Changing a nanobody against a SWIB domain

The surface this nanobody covers is mostly helical, with a stretch of loop alongside, and it mixes exposed aromatic and methionine side chains with polar and charged ones. It belongs to a SWIB domain-containing protein from Verrucomicrobiota.

The target sequence: MGEESSQTKTKRQPSAAFSKPVQPDEKLAAIIGHEPLPRTEITRKLWEYIRSHNLQDPAQKTFIKADDKLKEVFDGRDRVNMFEMTKLVFNHVSK

The starting nanobody: DVQLVESGGGLVQPGGSLRLSCAASESISGAYMMAWYRQGPGEQRELVAVIFKDGVTGYADSVKGRFTISRDNAKNMVYLLMSNLRPEDTAVYYCNRNYDDPWGQGTQVTVSS

Here is the predicted structure of the unmutated complex.
């Protein structure tokens, strides 16, 4: 009889504060869904959306070009730098 | 499982330099981008520098001109050369591959006189 050592997914990431789910508002939810998610998961899903819709500016890869949905999250801006994108996105979550 | 191990942090005086390293357990040659992040005391994790598969780089305004990101795909390494360090650069520094990886432990950088 072997030991039950199959619980390998219990390794925790740092800081519980980063693990807390946050609630997307309607604008952000149009992109990533309505499920409360950790901020890291929201960021991962956002990048999946950006890549799948070819929203990166090929001439300046650090810039994201907003489609109609993402423009709502960017507060009406057509282009944002990826270094400021996270701040804009997280204005659209609530605790 | 991809593992990322950050190293090269330490205590340094203002104006000093450090080179951080990120060792990946699997090939990173296909990664669209690699990035460095940092988290200061009581702060959210922030993006510091990116390097894309084609070698294009980008930096946060707070570090532009002082930090240089590079990658060595043959060695599965990403580096962050930090120069002219300031107390506000004090943070735990992390690397990540396209937001796909579990976060590593990070490496502490402390800039203090």

All the structures and binding effects here come from prediction rather than measurement. Residues are numbered sequentially along each chain, not by an antibody scheme.

At the start, the binder's CDR1 places Y32 against target Q56 and M33 against target W47. In CDR2, V50 covers target M82 and F83, F52 lies against target K61, T62 and M82, and D54 forms a salt bridge with K61. Y99 in CDR3 rests on target T43 and W47. The framework joins in, with R45 on target F18, L47 on M82 and F83, and A60 on F83. Every change is made to the binder, building on the best design so far, which we'll call the working design.

Good or bad for predicted binding: F52Y with D100G? Very bad. F52 in CDR2 touches target K61, T62 and M82, while D100 in CDR3 only grazes target R44. The variant has no reliable modelled pose. The added hydroxyl may fit poorly in a snug site, or glycine may loosen CDR3, but the pair doesn't separate these possibilities.

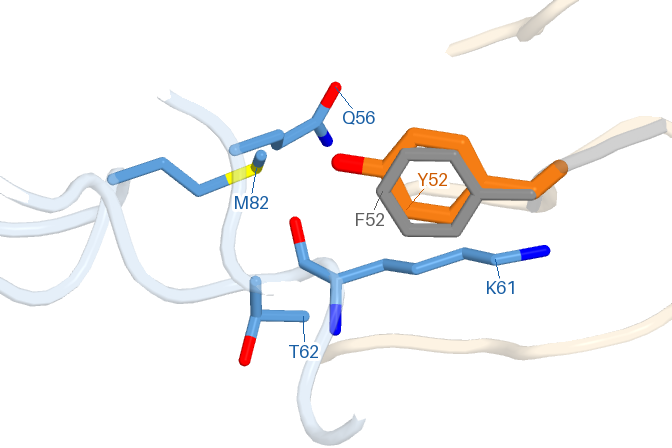
F52Y laid onto the earlier pose near target K61, T62 and M82, with the old side chain gray, the new one orange and target residues blue. Only one of the repeated predictions is pictured each time, with dashes for its possible hydrogen bonds; only those that persist from model to model count as bonds in the text.

With Y32N and M33I, is the nanobody expected to hold on as well as before? Yes, about as well. In CDR1, N32 gives up tyrosine's hydrogen bond and packing with target Q56. I33 leaves target W47 and only brushes M82. The pose shifts and binder N98 settles against W47, which may make up for the losses. We keep the original residues.

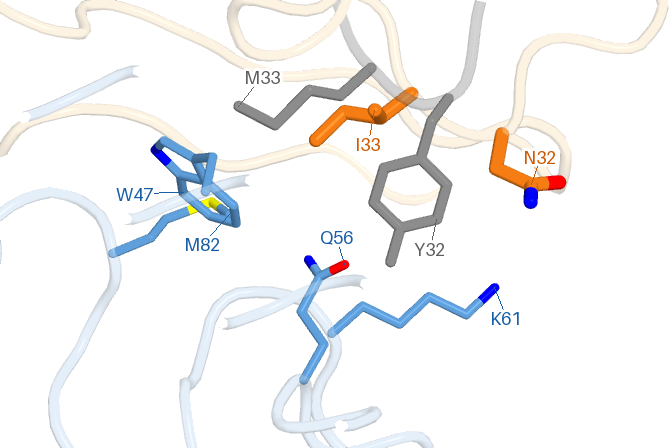
Y32N and M33I with target W47, Q56, K61 and M82.

What verdict would you give D54W? Strongly unfavourable; predicted binding drops sharply. The CDR2 aspartate pairs with the positive charge of target K61, and with tryptophan there the complex can't be placed with confidence. Lost charge, added bulk or both could be responsible.

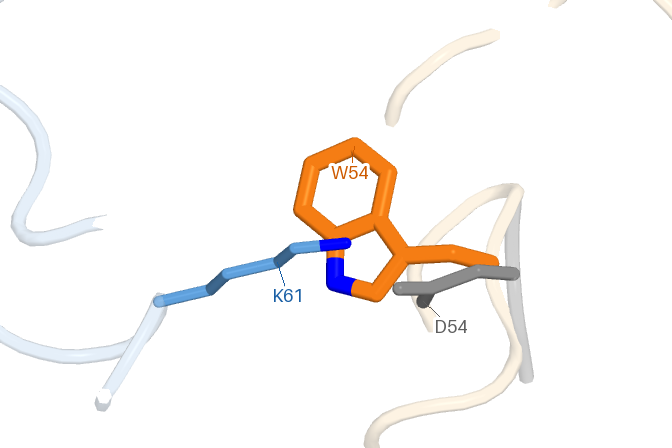
D54W laid onto the earlier pose beside target K61.

Are V50M and F52Q together good or bad for binding? Bad, by a large predicted margin. These CDR2 neighbours share target M82, with V50 also covering F83 and F52 reaching K61 and T62. No dependable pose remains. A longer chain at 50 and a polar amide at 52 plausibly disturb the same hydrophobic cluster.

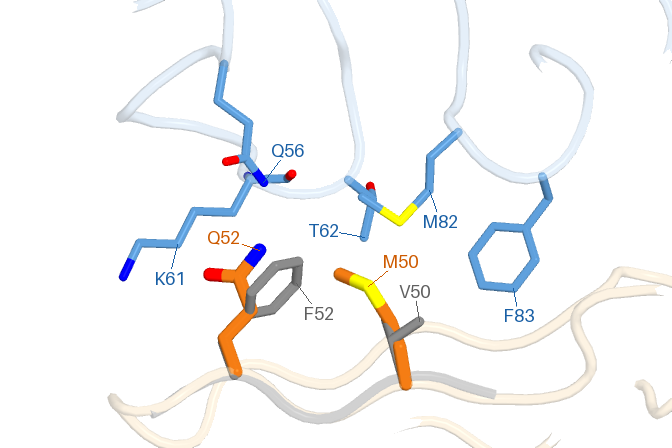
V50M and F52Q laid onto the earlier pose near target K61, T62, M82 and F83.

Does a variant with F52D and D54W keep its grip? No, the predicted hold is far weaker, with no convincing pose. It removes both the ring against target K61, T62 and M82 and the acid paired with K61. D54W is damaging by itself, so we learn little about F52D.

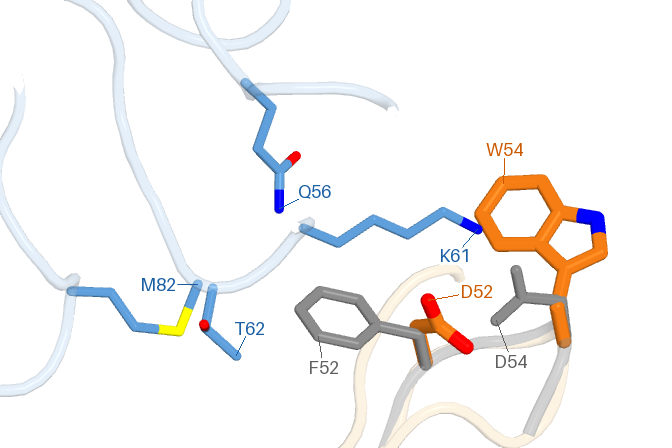
F52D and D54W laid onto the earlier pose near target K61, T62 and M82.

How would you judge F52D with P102Y? Very unfavourable in the prediction, and again the pose is uncertain. P102 in CDR3 has no lasting target contact, though proline may help shape the loop. Putting a small, charged aspartate where F52 covers target M82 seems the likelier problem, but neither change is isolated.

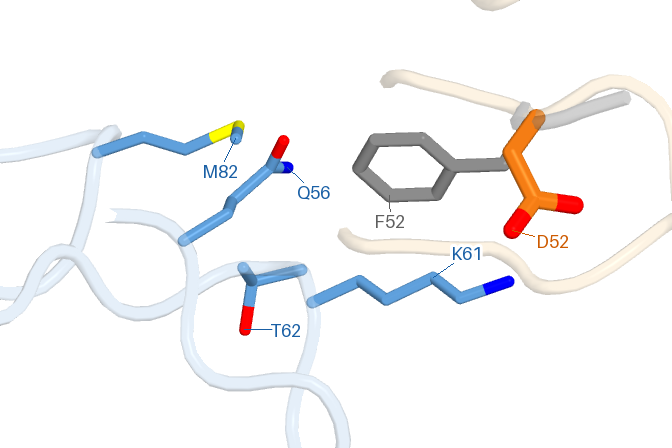
F52D laid onto the earlier pose near target K61, T62 and M82.

Do T57S and G58D help or hurt? Neither; predicted binding is about level. In CDR2, S57 loses threonine's faint touch on target T62, while D58 packs against T62 and F83, which glycine only skims. There is evidently room for a side chain at 58, but the added contact brings no net gain, and the pair is set aside.

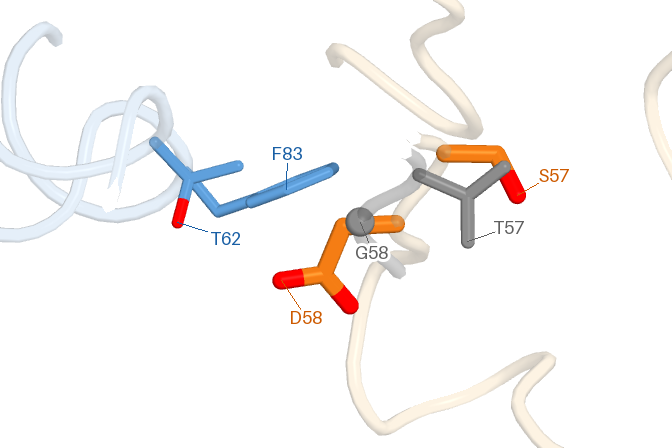
T57S and G58D with target T62 and F83.

Does the D54E variant hold on as well as before? Yes, just as well in the model. Glutamate is one carbon longer and keeps the salt bridge to target K61. Set beside the tryptophan result, this suggests that a negative charge suits the position, with some freedom in its reach. D54 stays.

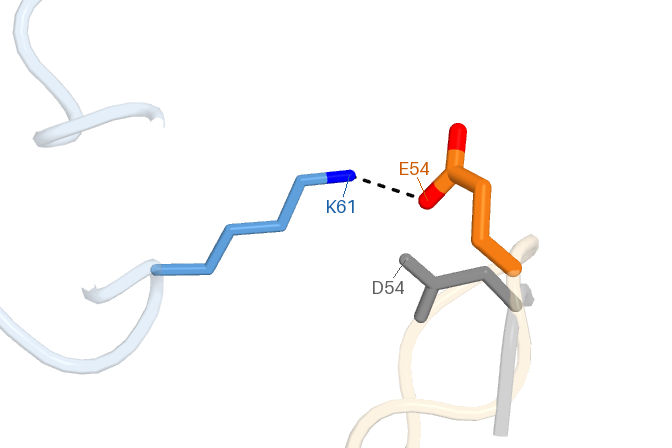
D54E beside target K61.

What is your verdict on K53S? Favourable; predicted binding goes up. Neither lysine nor serine at this CDR2 position keeps a steady target contact, so local contacts don't explain the gain. The pose shifts, and binder Y32 now rests on target R51. Removing a positive charge from a loop that faces target K61 might help. K53S enters the working design.

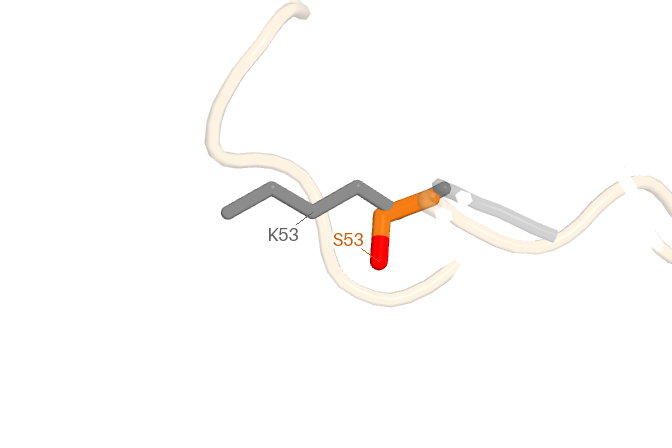
K53S, with no target residue close enough to be drawn.

Good or bad for binding: Y99G? Neither, by the prediction. In the working design this CDR3 tyrosine lies across target T43, R44 and W47. Glycine makes only glancing contact with those and T40, while framework W103 gains packing on target T40. The large ring appears dispensable, but with no gain we keep it.

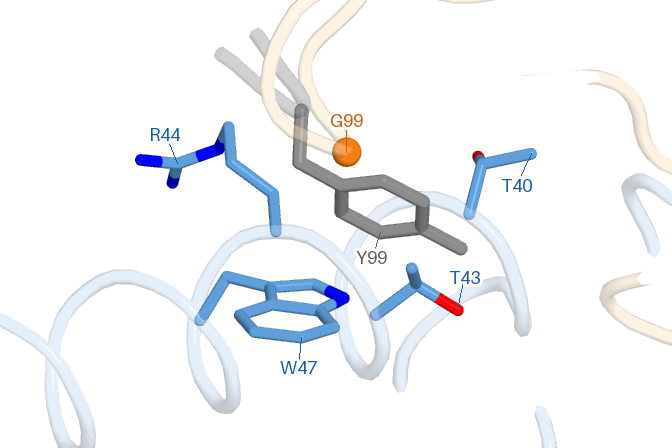
Y99G with target T40, T43, R44 and W47.

With Y99A and D101H, does the nanobody still hold on as well? Yes, and it is predicted to hold better. A99 retains only tyrosine's contact with target W47. Nearby in CDR3, D101 sits close to target E41, acid beside acid, whereas H101 hydrogen bonds to E41 and packs against target T40 and R44. As the pose shifts, binder W103 meets T40, and binder N98 loses a backbone hydrogen bond to target R51. Trading repulsion for a hydrogen bond is an appealing explanation, though the smaller residue at 99 may also matter. Both changes carry forward.

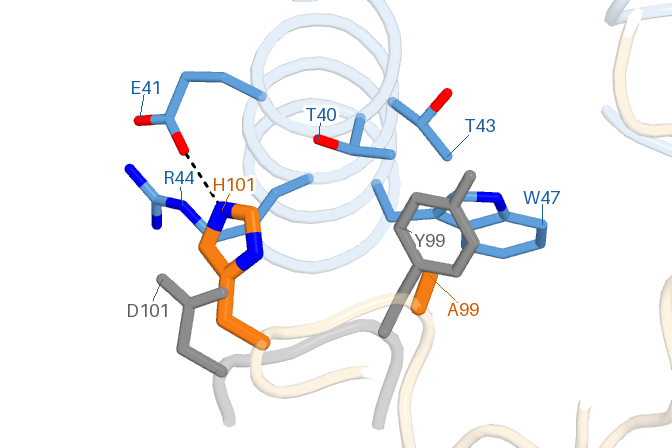
Y99A and D101H with target T40, E41, T43, R44 and W47.

How would you rate Y32F with M33F? Neutral; predicted binding is flat. In CDR1, Y32 touches target R51, and F32 extends that to W47 and Q56. F33 keeps methionine's contact with target W47 and adds M82. Binder F52 and D54 gain packing on target T62 and K61 respectively, but binder W103 leaves T40. The gains and the loss may cancel, and the working design stands.

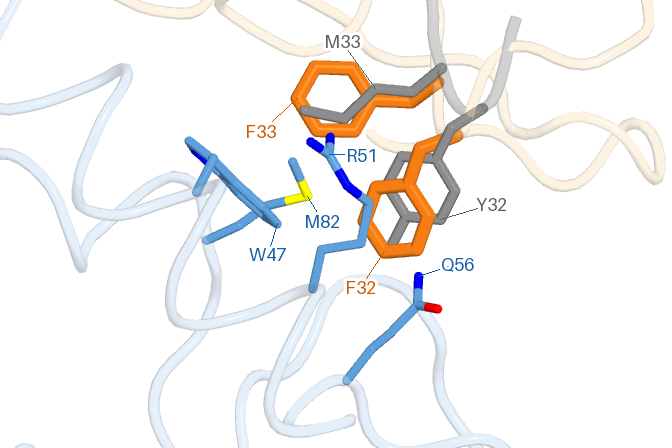
Y32F and M33F with target W47, R51, Q56 and M82.

Is F52Y with Y59S good or bad? Predicted to be very bad, with no trustworthy pose. In CDR2, F52 sits against target K61 and M82, while Y59 just grazes target F83. Tyrosine at 52 has now fared poorly with two different partners, which points toward the hydroxyl without clearing Y59S.

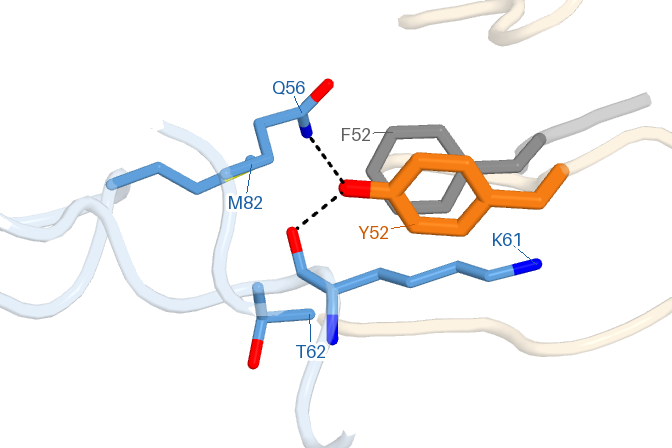
F52Y laid onto the earlier pose near target K61, T62 and M82.

Does the V56T variant keep its hold? Yes, the predicted hold is much the same. This CDR2 valine has no steady target contact, and the similarly shaped threonine only brushes target K61. A hydroxyl seems to matter little at this edge of the interface, and V56 remains.

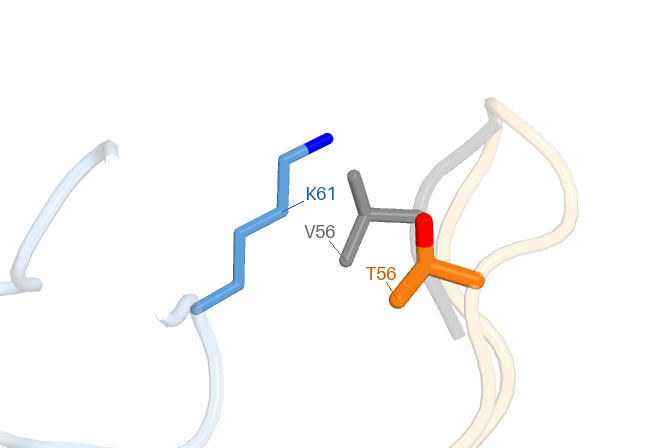
V56T beside target K61.

What verdict would you give Y32F with N98D? Favourable; computed binding rises. F32 in CDR1 again spreads over target W47, R51 and Q56, where tyrosine touches only R51, and binder M33 gains contact with target M82. In CDR3, D98 touches R51 as lightly as asparagine does. Its negative charge may complement that arginine, although no salt bridge appears. Since Y32F gives no net gain alongside M33F, we can't assume it is responsible here. Both changes join the working design.

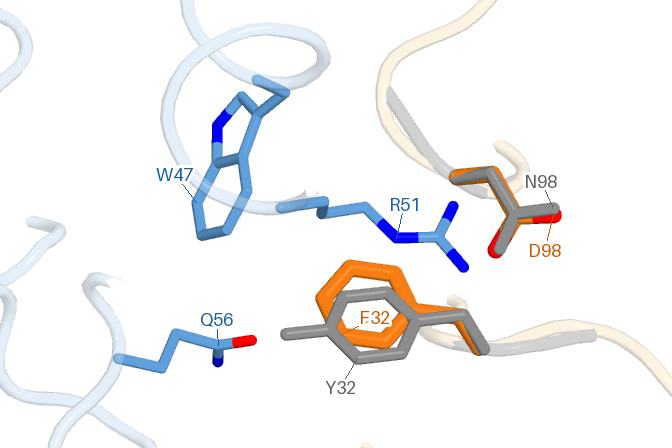
Y32F and N98D with target W47, R51 and Q56.

Good or bad for binding: F52T? Bad, with a large predicted loss. The CDR2 ring against target K61, T62 and M82 becomes a short, polar side chain, and no well-defined pose survives. Because this change comes alone, it shows that position 52 itself matters, probably because threonine can't fill the space the ring occupies.

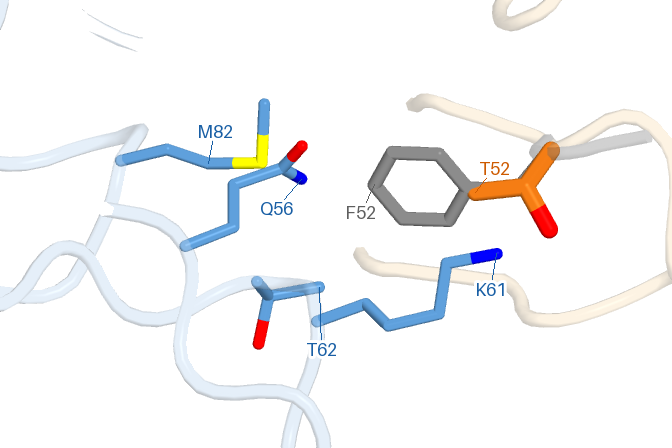
F52T laid onto the earlier pose near target K61, T62 and M82.

The best design overall carries Y32F, K53S, N98D, Y99A and D101H. It is predicted to bind far better than the starting nanobody, and its interface is modelled with confidence.

Its sequence: DVQLVESGGGLVQPGGSLRLSCAASESISGAFMMAWYRQGPGEQRELVAVIFSDGVTGYADSVKGRFTISRDNAKNMVYLLMSNLRPEDTAVYYCNRDADHPWGQGTQVTVSS

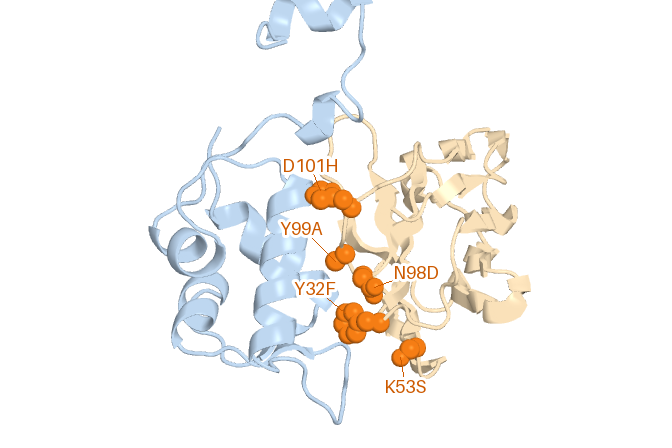
The whole final complex, with the target pale blue, the binder pale orange and side chains that differ from the start as orange spheres.

So what does this target want? The predictions favor a hydrophobic cover for target M82 and F83, supplied by binder L47, V50, F52 and A60. Phenylalanine is the choice at 52, where every design with a replacement fares far worse, even with tyrosine. Beside it, they favor aspartate or glutamate at 54 to meet target K61.

Around target W47 and R51 there is more freedom. The favored combination is F32 and M33 for packing, an acid at 98 and a small alanine at 99. Histidine at 101 suits target T40, E41 and R44, with binder D100 on R44 and W103 on T40. Serine is preferred to lysine at 53, despite making no steady contact. Framework Q39 on target F18 and Q44 on target R39 complete the interface, though neither is varied here.

The predictions argue against a small or polar residue at 52, a bulky neutral one at 54 and, more tentatively, an acid at 101 facing target E41. Extra contact around positions 56 to 58 is tolerated but brings no predicted reward.